# Reading a nanobody interface on a bacterial killer suppression protein

The surface in question, on a bacterial proteic killer suppression protein, combined the extended start of the chain with neighboring helices and loops. Hydrophobic side chains lay among charged ones, and a nanobody covered them with all three of its CDR loops.

Target sequence: MIKSFRDRRTAAIARGTPSRKLPRDIQRTALKKLRQLEAATNLDDLRIPPGNRLEALRGNREGQHSIRINSQWRICFRFHDGDAHDVEIVDYH

Starting nanobody: QLQLVESGGGLVQAGGSMRLSCAASRNIDFFELGWHRQAPGKQRELVAKIGLFSARYADSVKGRFTISRDNTKNTVYLQMNSLKVEDTAVYYCAASDILTKEDYWGQGTQVTVSS

Structure prediction before any mutation:
């Protein structure tokens, strides 16, 4: 279950409110991925579908994971105890 | 500040039904909401929680209890069916702000299930 968001913009997308700061074409996919993230009870649930490209992050995002929205955009999060924390839509450009 | 006020508790026969309500003092759109309970001499335990998309339940209440939310009324509900004597407790509404991580609690409502 999603316990927290890193920012208000990501939270608004999860509530179905369009954001002017994010490309419109990624918002629909982002919402679909956020629903998958909330339903997950462990990290391995997110390996399906394989297009999620579940990845453990390194460097300044050590301890985070990501799932793919598209070639540019990802959802980053921390996952522990069956919950997702600090959920953020990130430009990986 | 968020204030939470529970209502709908009382006395009910085993096998009966009851609905709890929790009114929030402001918008709850970005909150995880839940119900906890505390029986005499026991620790407070999670009963149900509801996020943005889905709900989760304690194993002891699955199939009998349903949590729901109405964001337009700033209200969260707990529908309790097939009540058992062991469901007797004080029931607390809880809210967790998903942006600030702050937690809020109601004062509780007593539910008593008689055999």

Numbering ran sequentially along each chain, without an antibody scheme. Every binding verdict here came from scoring predicted structures, and nothing was measured. Each mutant was built on the running best, initially the starting nanobody, and compared with it.

## 1. F30D, S54N, R56I

With F30D, S54N and R56I, computed binding went down sharply. In CDR1, Phe30 had rested on the target's Ala11, Ala12 and Arg15, while CDR2's Arg56 had formed a salt bridge with target Asp83. Binder Ser54 had been peripheral. No reliable pose emerged, so losing the ring was only a plausible cause.

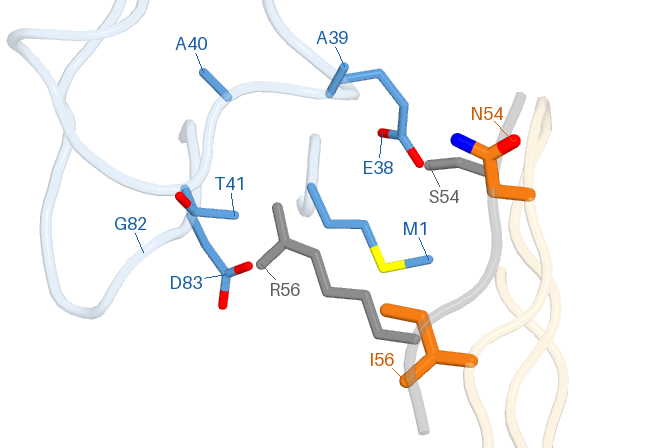
R56I and S54N near target Met1, Glu38 and Asp83, with old side chains gray, new ones orange and target residues blue. In every panel, a dashed line is a polar contact in that particular model; the discussion ignores those that don't recur across predictions.

## 2. L52M, F53Y, A55I

The CDR2 mutations L52M, F53Y and A55I underperformed badly in silico. Binder Leu52 had touched target Phe5 and Arg15, and Phe53 had nestled among target Ala14, Leu31, Leu34, Arg35 and Glu38. That fit was probably disturbed, but the mutant could not be placed confidently.

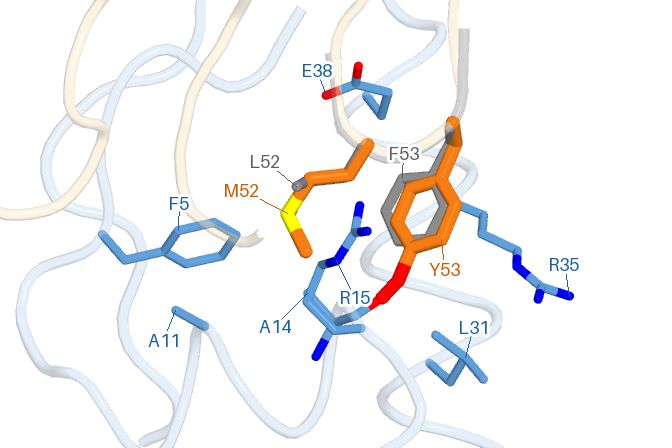
F53Y and L52M beside target Phe5, Arg15, Leu31 and Glu38.

## 3. L52R

L52R alone was disfavored by the calculation. Its pose was uncertain, but arginine would have brought positive charge beside the target's Arg15, where leucine had offered a nonpolar surface.

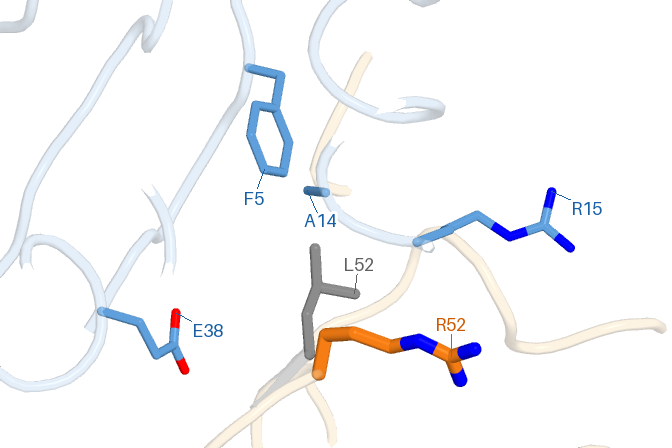
L52R with target Phe5, Ala14, Arg15 and Glu38.

## 4. F53Y, A55L

The modelled interaction got weaker with F53Y and A55L. Binder Tyr53 hydrogen-bonded to the backbone of target Ala14 but lost target Leu34. Binder Leu55, like the alanine, only grazed target Met1. The hydroxyl may have suited this largely hydrophobic pocket poorly, though it was never tested alone.

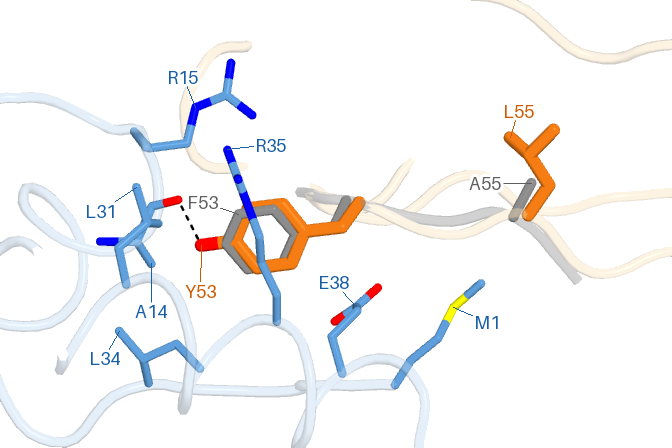
F53Y and A55L near target Met1, Ala14, Leu31 and Leu34.

## 5. I50W

I50W left computed binding about level and was not kept. The CDR2 isoleucine had scarcely reached target Met1, and tryptophan found no lasting partner. The position seemed to tolerate bulk, despite some lost contacts elsewhere with target Lys3 and Glu38.

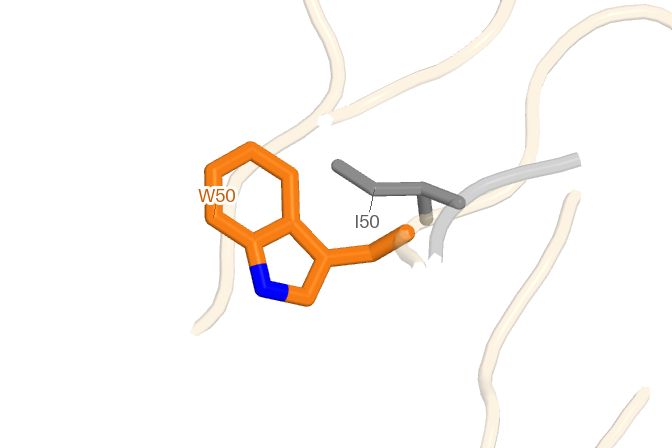
I50W, with no target residue near enough to draw.

## 6. L52E, L99D, K101R

The calculation strongly disfavored L52E, L99D and K101R. In CDR3, Leu99 had leaned on target Arg8, and Lys101 had paired with target Asp86. Acids near the target's Arg8 and Arg15 might have looked complementary, but they replaced hydrophobic side chains. Without a dependable pose, the cause remained open.

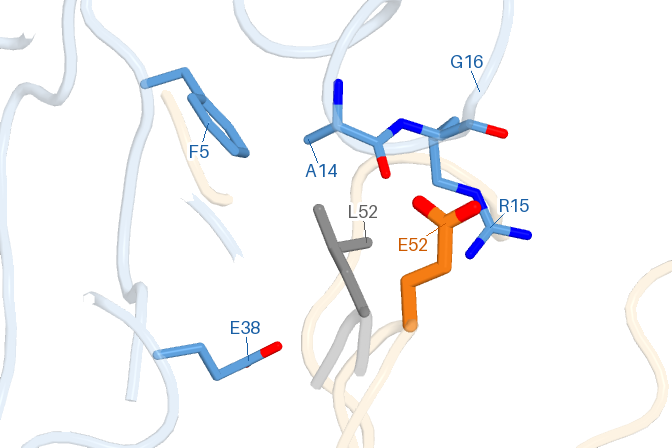
L52E laid onto the earlier design's pose, near target Phe5, Arg15 and Glu38.

## 7. F53P, K101M

F53P with K101M sent computed binding far down. Proline removed the binder's pocket-filling ring and constrained its backbone, while methionine could not reproduce lysine's salt bridge to target Asp86. Either could have mattered, and no convincing arrangement emerged.

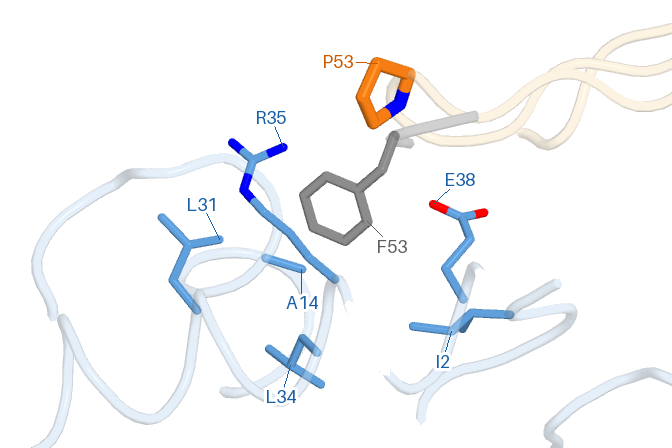
F53P laid onto the earlier design's pose, among target Ala14, Leu31 and Leu34.

## 8. D29K, R56F, L99V

D29K, R56F and L99V roughly tied with the running best in silico and were set aside. Binder Lys29 added a hydrogen bond to target Thr17, and Val99 reached target Asp7 as well as Arg8. Binder Phe56 lost arginine's salt bridge and hydrogen bonds to the target backbone. Gains and losses may have cancelled.

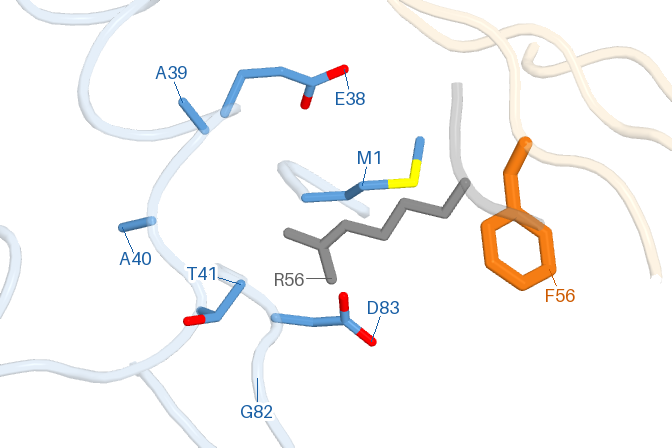
R56F near target Met1, Glu38, Ala40 and Asp83.

## 9. D29R

The calculation was indifferent to D29R, which was not retained. Binder Arg29 kept the backbone hydrogen bond to target Arg15, lay against that residue and bonded to target Thr17. Repulsion between the arginines perhaps offset the added contact.

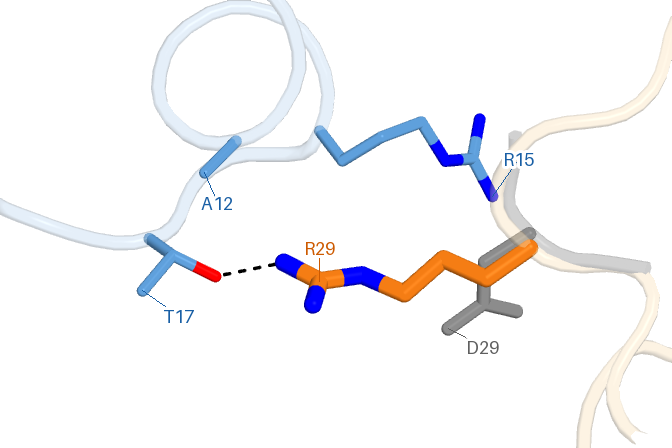
D29R beside target Ala12, Arg15 and Thr17.

## 10. A55V, K101Y

With A55V and K101Y, the modelled interaction got much weaker. Binder Ala55 had hardly met the target, whereas Lys101 had engaged target Ser4 and Asp86. Losing that charge pair was a reasonable suspect, but the pose was unresolved, and every mutant enlarging position 55 had also underperformed.

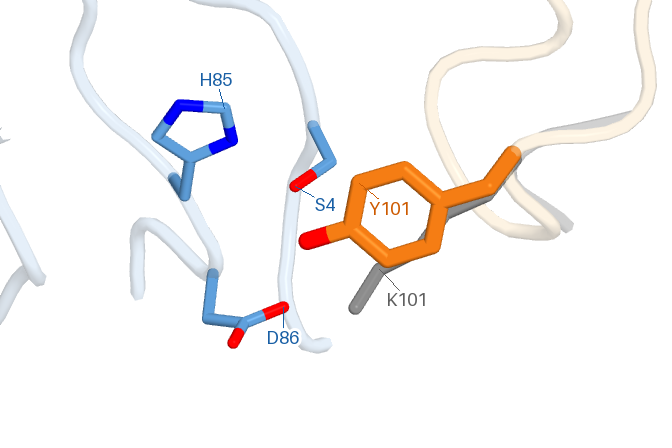
K101Y laid onto the earlier design's pose, near target Ser4, His85 and Asp86.

## 11. E32R, G51N, L52Y

Computed binding held about steady with E32R, G51N and L52Y, so the running best stayed. Binder Arg32 exchanged a salt bridge with target Lys3 for a hydrogen bond to its backbone, bringing like charges together. Binder Asn51 bonded to target Ile2 and Glu38, and Tyr52 lay against target Phe5, Ala14 and Arg15, possibly compensating.

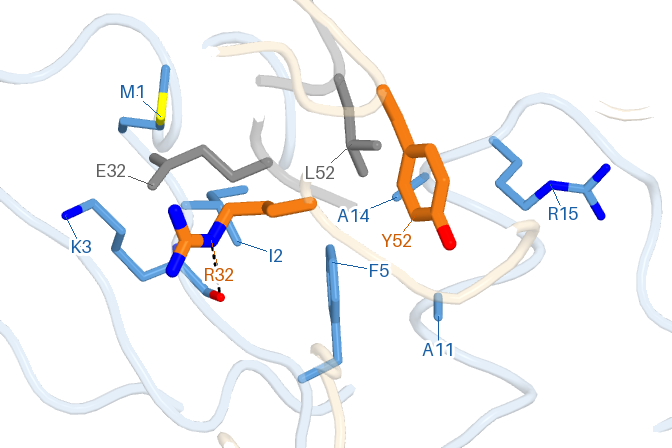
L52Y and E32R with target Lys3, Phe5, Ala14 and Arg15.

## 12. F30Y

F30Y outperformed the starting nanobody in silico and became the running best. Binder Tyr30 covered target Ala11, Ala12 and Arg15 just as phenylalanine had. A flat ring suited those small alanines and arginine's long stem, but the unchanged contacts did not explain the gain.

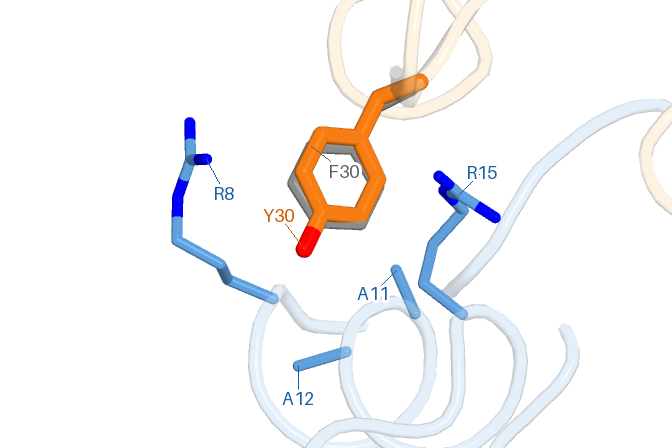
F30Y beside target Arg8, Ala11, Ala12 and Arg15.

## 13. Y30E, L99Q

Y30E and L99Q were heavily disfavored by the calculation. Binder Glu30 gained a salt bridge to target Arg15 but abandoned the alanines, and Gln99 lost target Arg8. The backbone bond between binder Ile98 and target Phe5 also disappeared. A new charge pair apparently could not repay those losses.

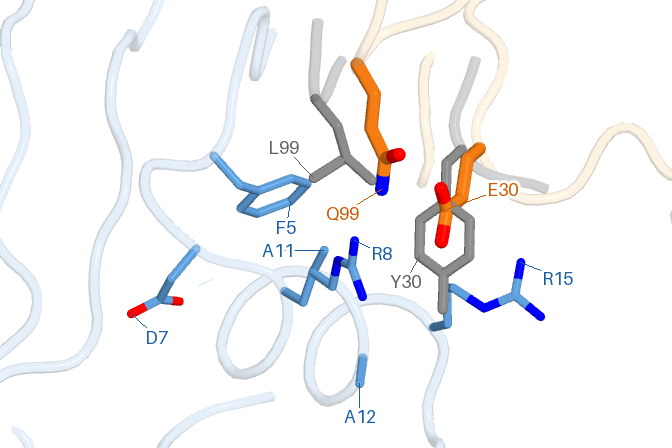
Y30E and L99Q near target Arg8, Ala11, Ala12 and Arg15.

## 14. S54V, R56K

Computed binding went up with S54V and R56K, and both joined Tyr30 in the running best. Binder Ser54 had by then been hydrogen-bonding to target Glu38. Valine kept the backbone bond and nestled against target Glu38 and Ala39. Binder Lys56 also reached Ala39, while giving up target Gly82 and Asp83. Closer packing may have outweighed the lost polar contacts, though neither mutation was isolated.

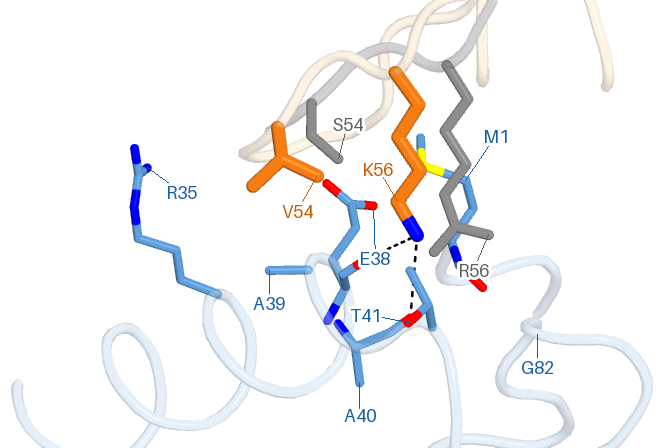
R56K and S54V near target Met1, Glu38, Ala39 and Ala40.

## 15. F53I

F53I made the modelled interaction far weaker. Binder Ile53 retained target Arg35 and Glu38 but no longer reached Ala14, Leu31 or Leu34. Hydrophobicity alone seemed insufficient without the ring's reach and shape.

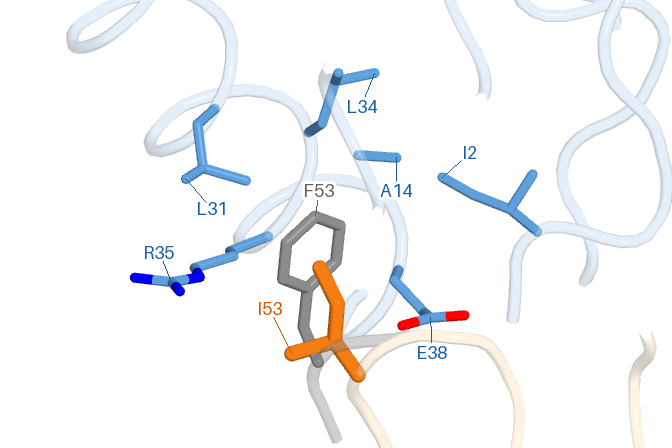
F53I among target Ala14, Leu31, Leu34 and Arg35.

## 16. L52V, V54T, I98W

The calculation favored L52V, V54T and I98W, and all were carried forward. Binder Val52 kept target Phe5 and added Ile2 and Ala14, while binder Thr54 restored a side-chain hydrogen bond to target Glu38. In CDR3, Trp98 stretched across target Lys3, Phe5 and, newly, Arg15, pairing its backbone with Phe5. Credit belonged to the combination.

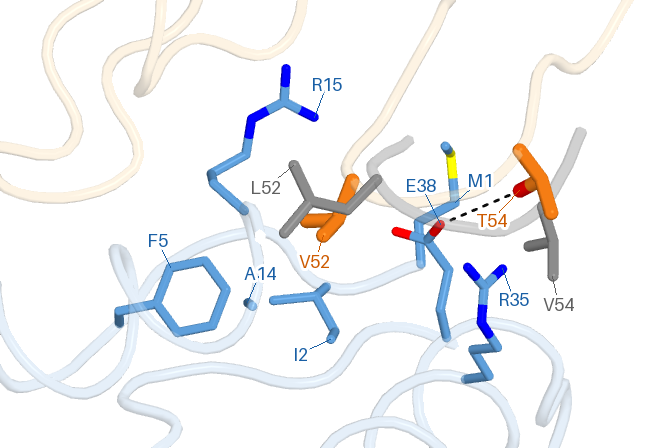
L52V and V54T with target Ile2, Phe5, Ala14 and Glu38.

## 17. Y30I

Y30I underperformed by a wide margin in silico. Binder Ile30 lost target Ala11, Ala12 and Arg15 and merely brushed Arg8. The binder's Val52 and Phe53 also lost contacts, suggesting that the ring had helped seat CDR2.

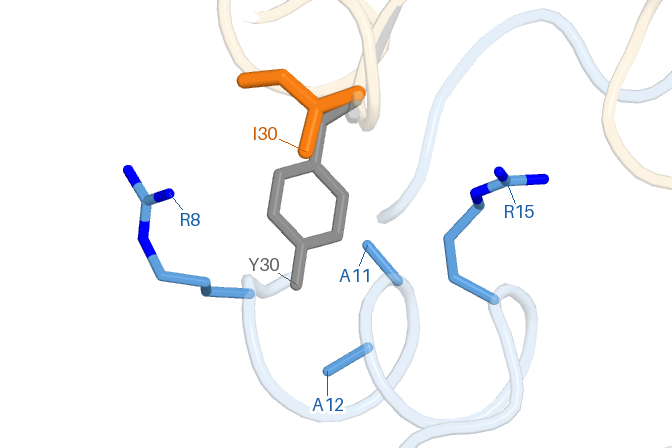
Y30I near target Arg8, Ala11, Ala12 and Arg15.

## What the predictions favored

Mutant 16 was the overall best, far outperforming the start in silico with a confidently predicted interface. Relative to the start, it carried F30Y, L52V, S54T, R56K and I98W.

Final nanobody: QLQLVESGGGLVQAGGSMRLSCAASRNIDYFELGWHRQAPGKQRELVAKIGVFTAKYADSVKGRFTISRDNTKNTVYLQMNSLKVEDTAVYYCAASDWLTKEDYWGQGTQVTVSS

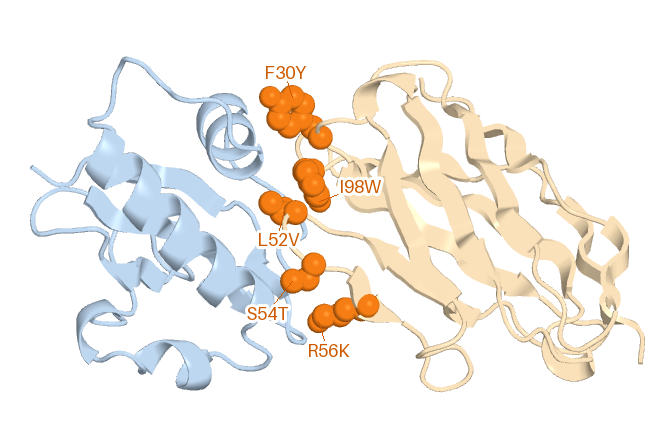
The whole final complex, with the target pale blue, the binder pale orange and side chains differing from the start as orange spheres.

Above all, the predictions favored binder rings against the target's helices: tyrosine at 30 over Ala11, Ala12 and Arg15, and phenylalanine at 53 reaching Ala14, Leu31 and Leu34. Isoleucine was a poor substitute at either position.

The supporting preferences came from combinations. These were a nonpolar valine at binder position 52 and a broad tryptophan at 98 around target Phe5, a hydrogen-bonding threonine at 54 facing target Glu38, and lysine at 56 against target Met1. The binder also retained Leu99 against target Arg8, and salt bridges from Glu32 and Lys101 to target Lys3 and Asp86, respectively.

Binder positions 29 and 50 tolerated the substitutions tried. The calculations argued against removing either ring or putting charge at 52 and, less conclusively, against enlarging Ala55, replacing Lys101 or making position 99 polar.